The surface this binder covered was a helical face of a hemerythrin-like domain-containing protein from Herbaspirillum, where leucines, methionines and other nonpolar residues lay among charged ones. Every structure and every effect on binding described here came from computation, not from experiment.

The target's sequence was: MVPSADRVVSLAPSGDNPPLAQRIPALLAEMDAEHREVLESVAALAVVPPTQFAAAYGALVAQIEQGFREEEKMMDAIGYSEIRAHRRDHAELLALLHRLRPYLEDGNAPLADIVMGMIPAMLVRHMAGMDQALALALRMQGGAAERH

The starting design, an 89-residue minibinder, was: SKAKKKFKKSFSKLAKLVEKISGKSVKSLFSKDDDDEDILKKYQKAIKAIRSVVLKKMKNPKYARILEKALIELLEAFLDLLKEKKKKQ

Backbone model:
């Protein structure tokens, strides 16, 4: 019945990991680090030479996709009540980011400047709103588990 | 053109929203003399000028959704304008 070690059964998506409550601080730190890294990548994109902008944009989109996948794993792990709305926002943001890609491949400094005015704002809206709500839910999950 | 009119309307909507939210005038960013060849450059400067205000206000849930809606409308109008310019080239 008990796992072969003195470890508590983990509810994390990775199987037999430490209990979810013990992982919450690391998950919160991981989300904060990912947000900082994405915003740093956005800032770097603003100064990239025009001939490199499309490739750097593609790398940013891939970075955002990876971060969204990790957030969705966190939401699954805690049974997050707003997971459908949060996933929908991820899908809508990614669809927009991918829609811009063929136009950015033409290399256009005015387009790059316009995109830099829009993309960071949409990311900040997502991070400050929906990801802040997820962070609160993670903290509540950790507190509830500690209360027994 | 239809794409040009849509872009101007969408930008004007965003600029007026930024004025209402920030209390700062953005009227000098509007262009009355619209040459098809220059529209992207003219509004490029205007978008850069309001970028920091938009970014700051996106952190406030009171303004975030209405600002995002205005930005998406502007993006759609901008993409239509780009399609129109490609077709003329």
């Amino acid at each position: 019945m008990v796992p072969s070690a003195d470890r508590v059964v983990s509810l994390a998506p990775s199987g037999d990991n430490p209990p979810l409550a013990q992982r919450i601080p690391a998950l919160l730190a991981e989300m904060d680090a990912e947000h900082r890294e994405v915003l740093e990548s956005v800032a770097a994109l603003a100064v990239v030479p025009p001939t490199q902008f499309a490739a750097a944009y593609g790398a940013l989109v891939a970075q955002i996709e990876q971060g969204f996948r990790e957030e969705e794993k966190m939401m699954d792990a805690i049974g997050y009540s707003e997971i459908r709305a949060h996933r929908r926002d991820h899908a809508e943001l990614l669809a927009l980011l991918h829609r811009l890609r063929p136009y950015l491949e033409d290399g256009n400094a005015p387009l790059a400047d316009i995109v830099m005015g829009m993309i960071p704002a949409m990311l900040v809206r997502h991070m400050a709103g929906m990801d802040q709500a997820l962070a609160l839910a993670l903290r509540m999950q950790g507190g509830a588990a500690e209360r027994h | 053109s239809k794409a040009k009119k849509k872009f101007k309307k969408s930008f004007s909507k965003l600029a007026k929203l930024v004025e209402k939210i920030s209390g700062k005038s953005v009227k000098s960013l509007f262009s009355k003399d619209d040459d098809d060849e220059d529209i992207l450059k003219k509004y490029q400067k205007a978008i850069k000028a309001i970028r920091s205000v938009v970014l700051k206000k996106m952190k406030n849930p009171k303004y975030a959704r209405i600002l995002e809606k205005a930005l998406i409308e502007l993006l759609e109008a901008f993409l239509d304008l780009l399609k129109e310019k490609k077709k003329k080239q």

The binder met the target with its second and third helices. Each variant was made from the best design so far and compared with it.

We begin with Q44E, in the binder's second helix, where Gln44 touched the target's Pro110 and hydrogen-bonded to its Asp113. The edit made predicted binding weaker. Glu44 kept only Pro110, and the binder shifted. A carboxylate cannot donate a hydrogen bond to aspartate and would repel it, which may explain the loss in this pose.

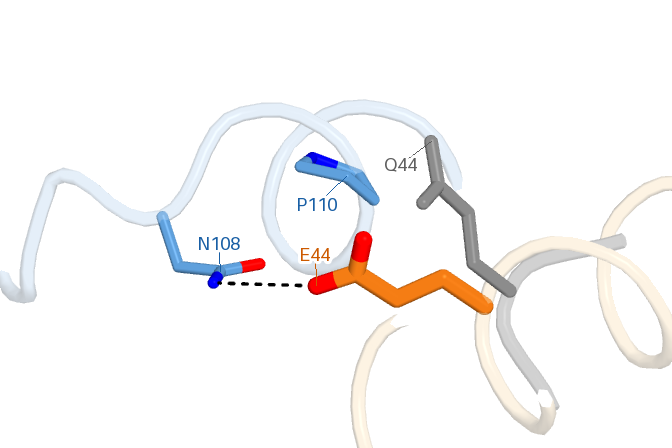
Q44E near the target's Asn108 and Pro110, with the old side chain in gray, the new one in orange and target residues in blue. Only one of the repeated predictions is pictured each time, with dashes for its possible hydrogen bonds; the text counts only contacts that most of the models share.

In the third helix, L82M replaced a leucine lying against the target's Tyr103 and Leu111. When it was applied, computed binding stayed about flat. Methionine kept Tyr103 and let go of Leu111, suggesting that the latter contact mattered little here.

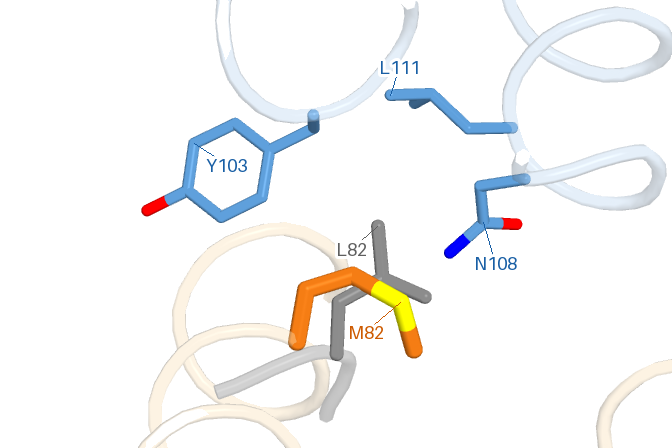
L82M with the target's Tyr103, Asn108 and Leu111.

The binder was next changed by K59M, at a lysine resting on the target's Val124 and Ala128. What followed for predicted binding was no net effect. Met59 touched just Ala128. The lysine had made no salt bridge with the target, so its charge was probably dispensable.

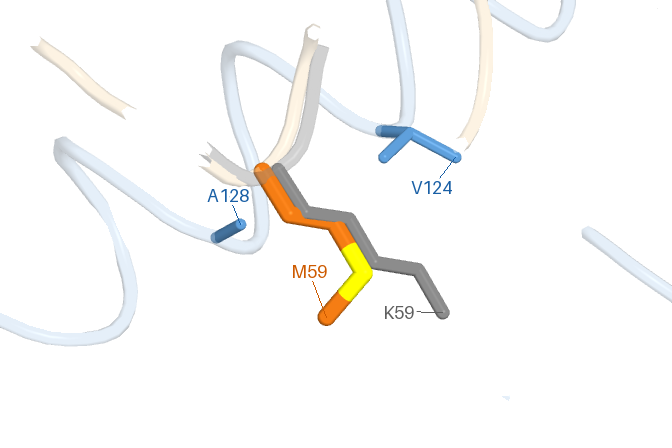
K59M beside the target's Val124 and Ala128.

Then came Q44F, L55V and L79W together. Besides Gln44, with its bond to the target's Asp113, they replaced Leu55, on the target's Pro120, Ala121 and Val124, and Leu79, on its Leu100 and Tyr103. With these edits, the binder was predicted to rank far below the best design so far. It could not be placed reliably on the target, and no single edit could be blamed.

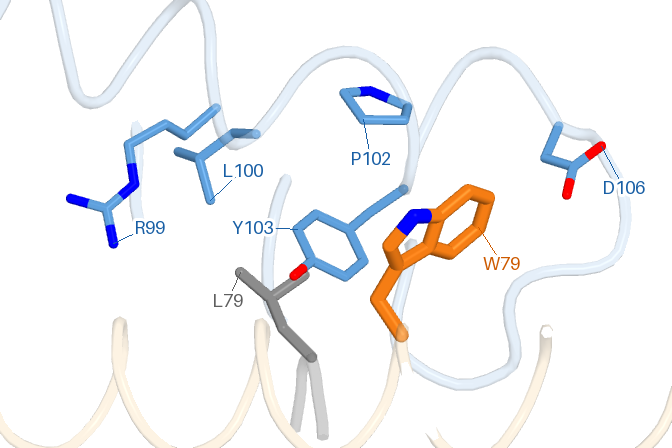
L79W with the target's Arg99, Leu100, Tyr103 and Asp106.

E68G altered a third-helix glutamate that touched the target's Met122 and formed a salt bridge with its Arg125, while lying near its like-charged Asp89. The modelled grip was thereby loosened. Glycine only grazed Arg125, and the binder lost its contacts with the target's Val124 and Ala128. Giving up the bridge with nothing in return probably hurt, as might glycine's poor fit to a helix.

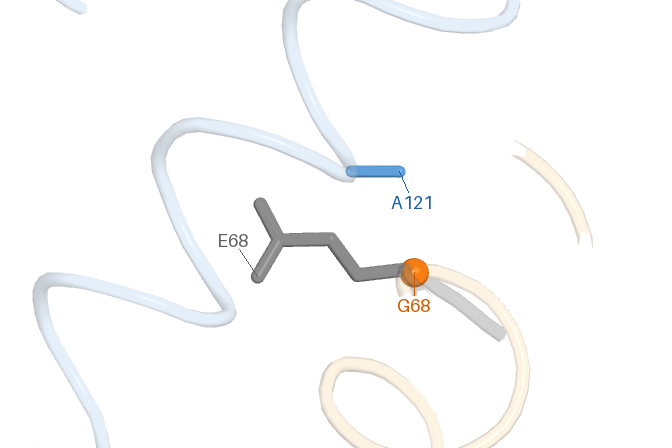
E68G near the target's Ala121.

R51I replaced a second-helix arginine that leaned on the target's Gly117. Benchmarked against the best design so far, this variant ranked higher for predicted binding, and the edit was kept. Ile51 reached the target's Ile114 and Met118, a nonpolar patch that plausibly suited a hydrocarbon side chain better than a charged one. The pose also moved: the binder's Asp80 gained a salt bridge with the target's Arg99, while its Gln44 left the target's Asp113.

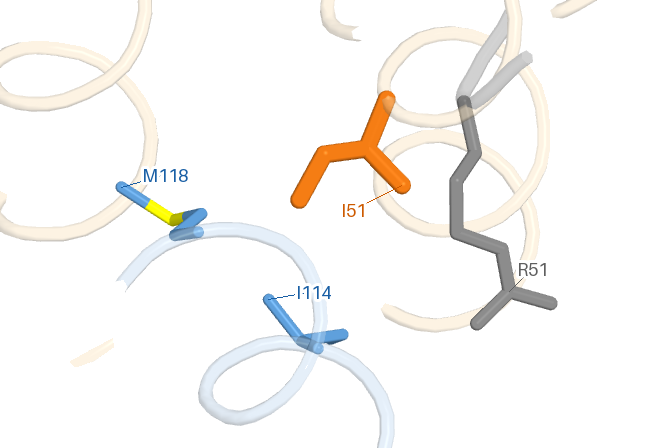
R51I with the target's Ile114 and Met118.

On that new background, E68S removed the glutamate that still touched the target's Met122 and paired with its Arg125. It made predicted binding much weaker. Serine hydrogen-bonded to Arg125 but no longer reached Met122. In this arrangement, a neutral hydroxyl apparently could not stand in for the charge pair.

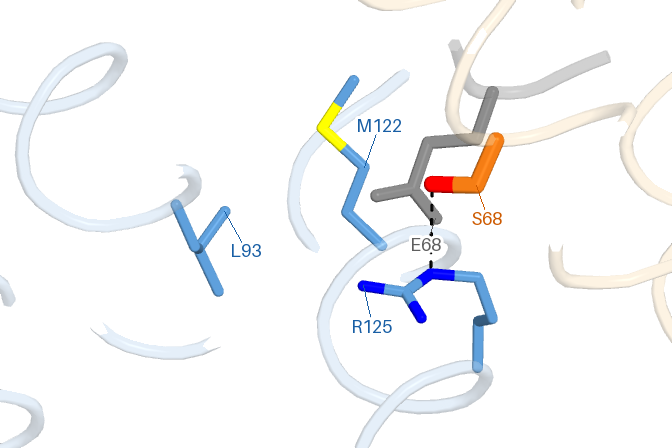
E68S with the target's Leu93, Met122 and Arg125.

L75F concerned a third-helix leucine seated on the target's Leu100 and Met118. When it was applied, computed binding went down. Phenylalanine kept both partners and added the target's Leu96, Leu111 and Ile114. Touching more did not mean fitting better, and the rigid ring may have been too bulky for the site.

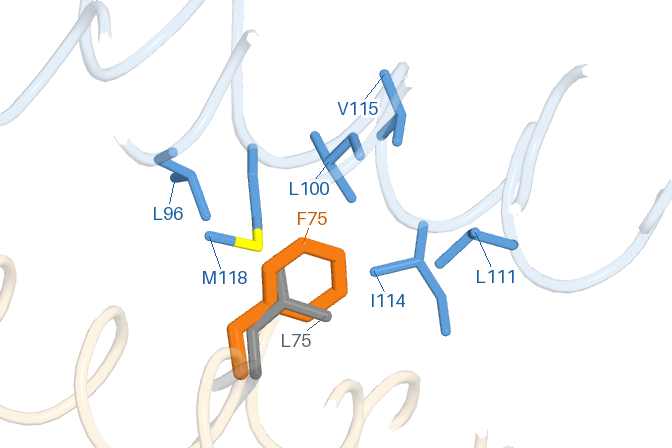
L75F among the target's Leu96, Leu100, Leu111, Ile114 and Met118.

The binder was then changed by L82V, where leucine now touched only the target's Tyr103. The predicted result was essentially no change. Valine held the same contact, so, as with methionine, the exact nonpolar shape seemed unimportant.

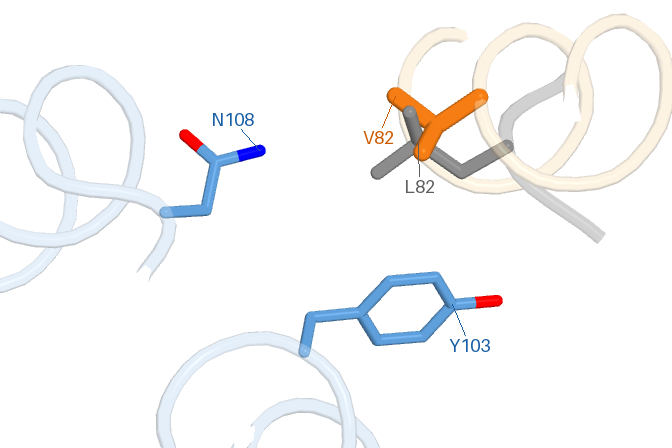
L82V beside the target's Tyr103 and Asn108.

R65V replaced a third-helix arginine that just brushed the target's Arg125 and Met130. With it, the binder was expected to rank alongside the best design so far. Valine likewise only skimmed Arg125, so this position probably lay too far out to matter.

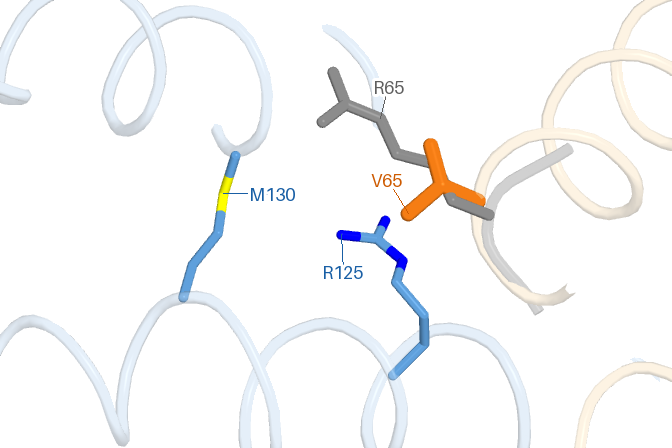
R65V near the target's Arg125 and Met130.

K83E altered a lysine late in the third helix that made only glancing contact with the target's Tyr103. The modelled grip was thereby tightened, and the edit was carried forward. Glu83 lay against Tyr103 and hydrogen-bonded to it. Reversing the charge probably also suited the target's nearby Arg99, with which this glutamate formed a salt bridge in later models.

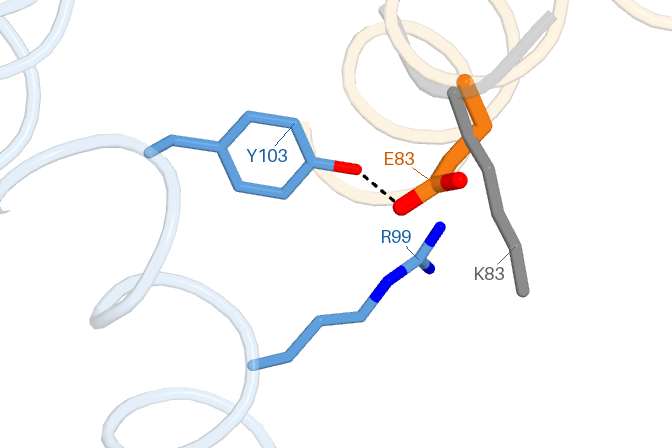
K83E with the target's Arg99 and Tyr103.

The next variant combined Q44E, M58A and E68S. Gln44 had been touching the target's Pro110, Met58 in the second helix its Ala121, and Glu68 its Met122 and Arg125, still close to its Asp89. Set against the best design so far, the variant ranked higher for predicted binding, and all three edits stayed. The binder shifted, bringing Glu44 onto the target's Ile114 and Ala58 onto its Arg125, to which Ser68 hydrogen-bonded.

Remember that Q44E and E68S had each lowered predicted binding alone, on earlier designs. Now, however, position 44 had no bond to the target's Asp113 to lose, and the new pose may have suited a short residue at 68, relieving repulsion from the target's Asp89. M58A was never tried alone, so the credit belonged to the combination.

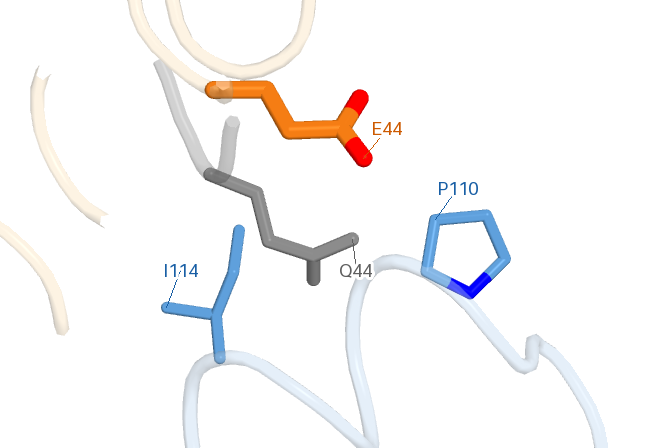
Q44E with the target's Pro110 and Ile114.

E44F, L79Y and E83Q then came together. Glu44 had rested on the target's Ile114, Leu79 on its Arg99, Leu100 and Tyr103, and Glu83 had bridged to Arg99 and made a backbone hydrogen bond with Tyr103. These edits made predicted binding far weaker, leaving no trustworthy pose. Added aromatic bulk or the lost charge could have been responsible, but their effects could not be separated.

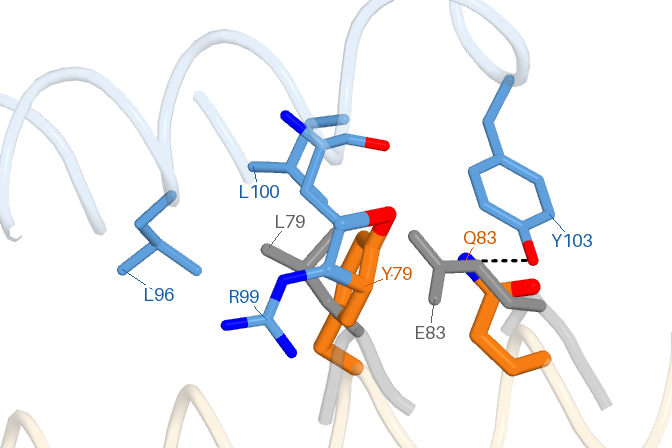
L79Y and E83Q with the target's Leu96, Arg99, Leu100 and Tyr103.

L75I swapped the leucine, by now against the target's Leu96, Met118 and Met122, for its isomer. When it was applied, computed binding went up, and the edit was retained. Isoleucine held those partners and added the target's Leu100, while the binder's Ile51 regained the target's Met118. Taken with the phenylalanine result, this suggested that the site rewarded shape over size.

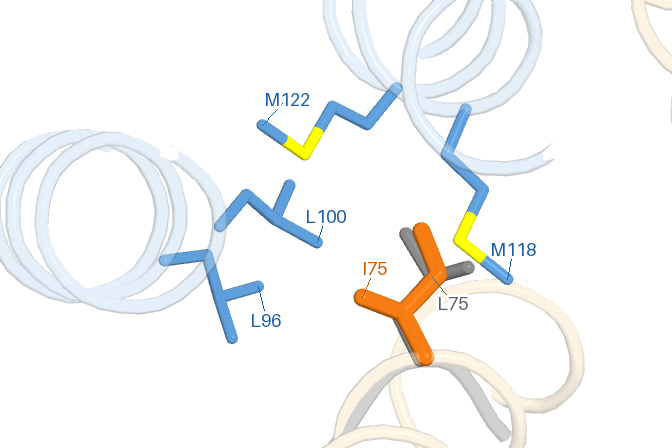
L75I among the target's Leu96, Leu100, Met118 and Met122.

The binder was changed by E83D, shortening the acid paired with the target's Arg99. What followed was no real difference in predicted binding, and glutamate stayed. Aspartate kept the bridge and hydrogen-bonded to the target's Tyr103, so charge seemed to count for more than length.

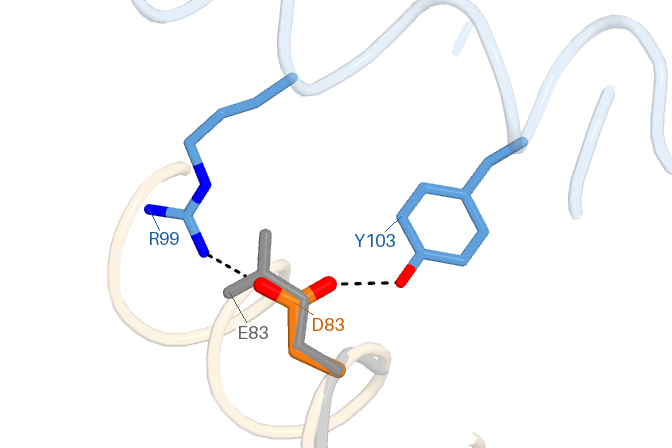
E83D with the target's Arg99 and Tyr103.

I75Q, F78R and L79F replaced a cluster on the third helix. Ile75 had met the target's Leu96, Leu100, Met118 and Met122, Phe78 its Leu111, Ile114, Val115 and Met118, and Leu79 its Arg99, Leu100 and Tyr103. With these edits, the binder was predicted to fall far below the best design so far, and no dependable pose emerged. Burying polar and charged groups in a nonpolar patch was a likely cause, though no edit was isolated.

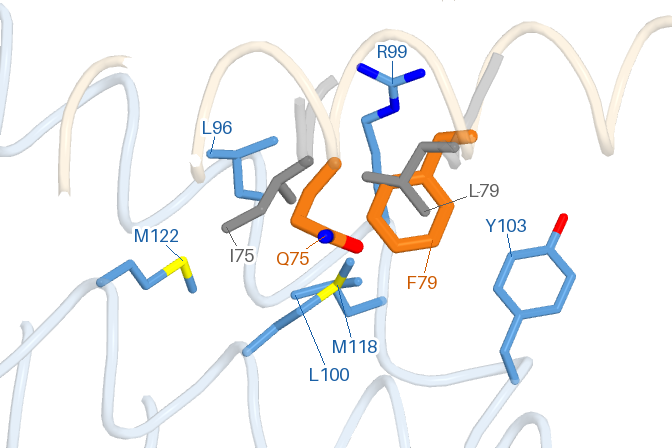
I75Q and L79F, laid onto the earlier pose, with the target's Leu96, Leu100, Tyr103 and Met118.

I47F, L71D and L82E altered Ile47, on the target's Ile114, Leu71, on its Ala121, Met122 and Arg125, and Leu82, on its Tyr103 and Leu111. The modelled grip was greatly loosened, and the binder's placement became uncertain. Acids on largely nonpolar surface would pay for shedding their water, although the new ring at 47 might also have contributed.

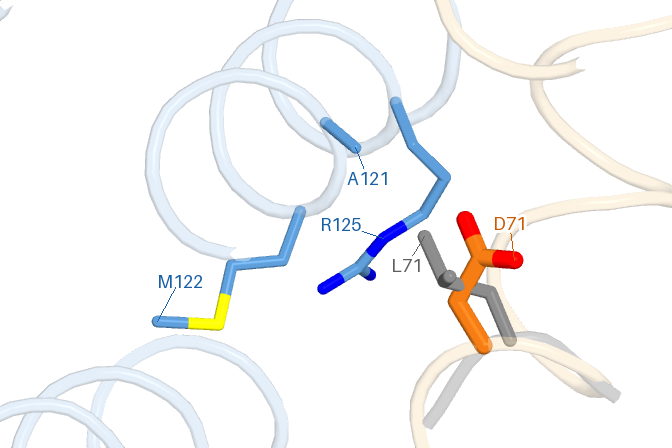
L71D, laid onto the earlier pose, with the target's Ala121, Met122 and Arg125.

The best design overall therefore carried Q44E, R51I, M58A, E68S, L75I and K83E. It ranked far above the start for predicted binding, with a confidently modelled interface.

Its sequence was: SKAKKKFKKSFSKLAKLVEKISGKSVKSLFSKDDDDEDILKKYEKAIKAIISVVLKKAKNPKYARILSKALIELIEAFLDLLEEKKKKQ

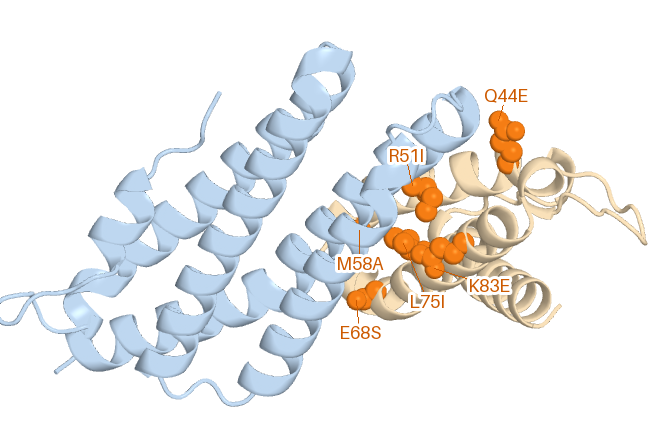
The whole final complex, with the target in pale blue, the binder in pale orange and side chains that differ from the start as orange spheres.

So what did this target want? The predictions favored a nonpolar core, with the binder's Ile47, Ile51, Leu55, Leu71, Ile75, Phe78 and Leu79 covering the target from Leu96 and Leu100 through Ile114 and Met118 to Val124. Single edits supported isoleucine at 51 and 75, while the case for the others rested on contacts and combined edits. At the rim, the models favored an acid at binder position 83, joining Asp80 opposite the target's Arg99. Glu44, Ala58 and Ser68 were favored as a set, the last two meeting the target's Arg125. Binder positions 59, 65 and 82 tolerated the nonpolar replacements tried.

The predictions argued against phenylalanine at 75, against removing Glu68 on its own, and against combinations that put polar groups into the core or large rings at 44 and 79. Above all, they favored judging each edit in the pose where it would have to work.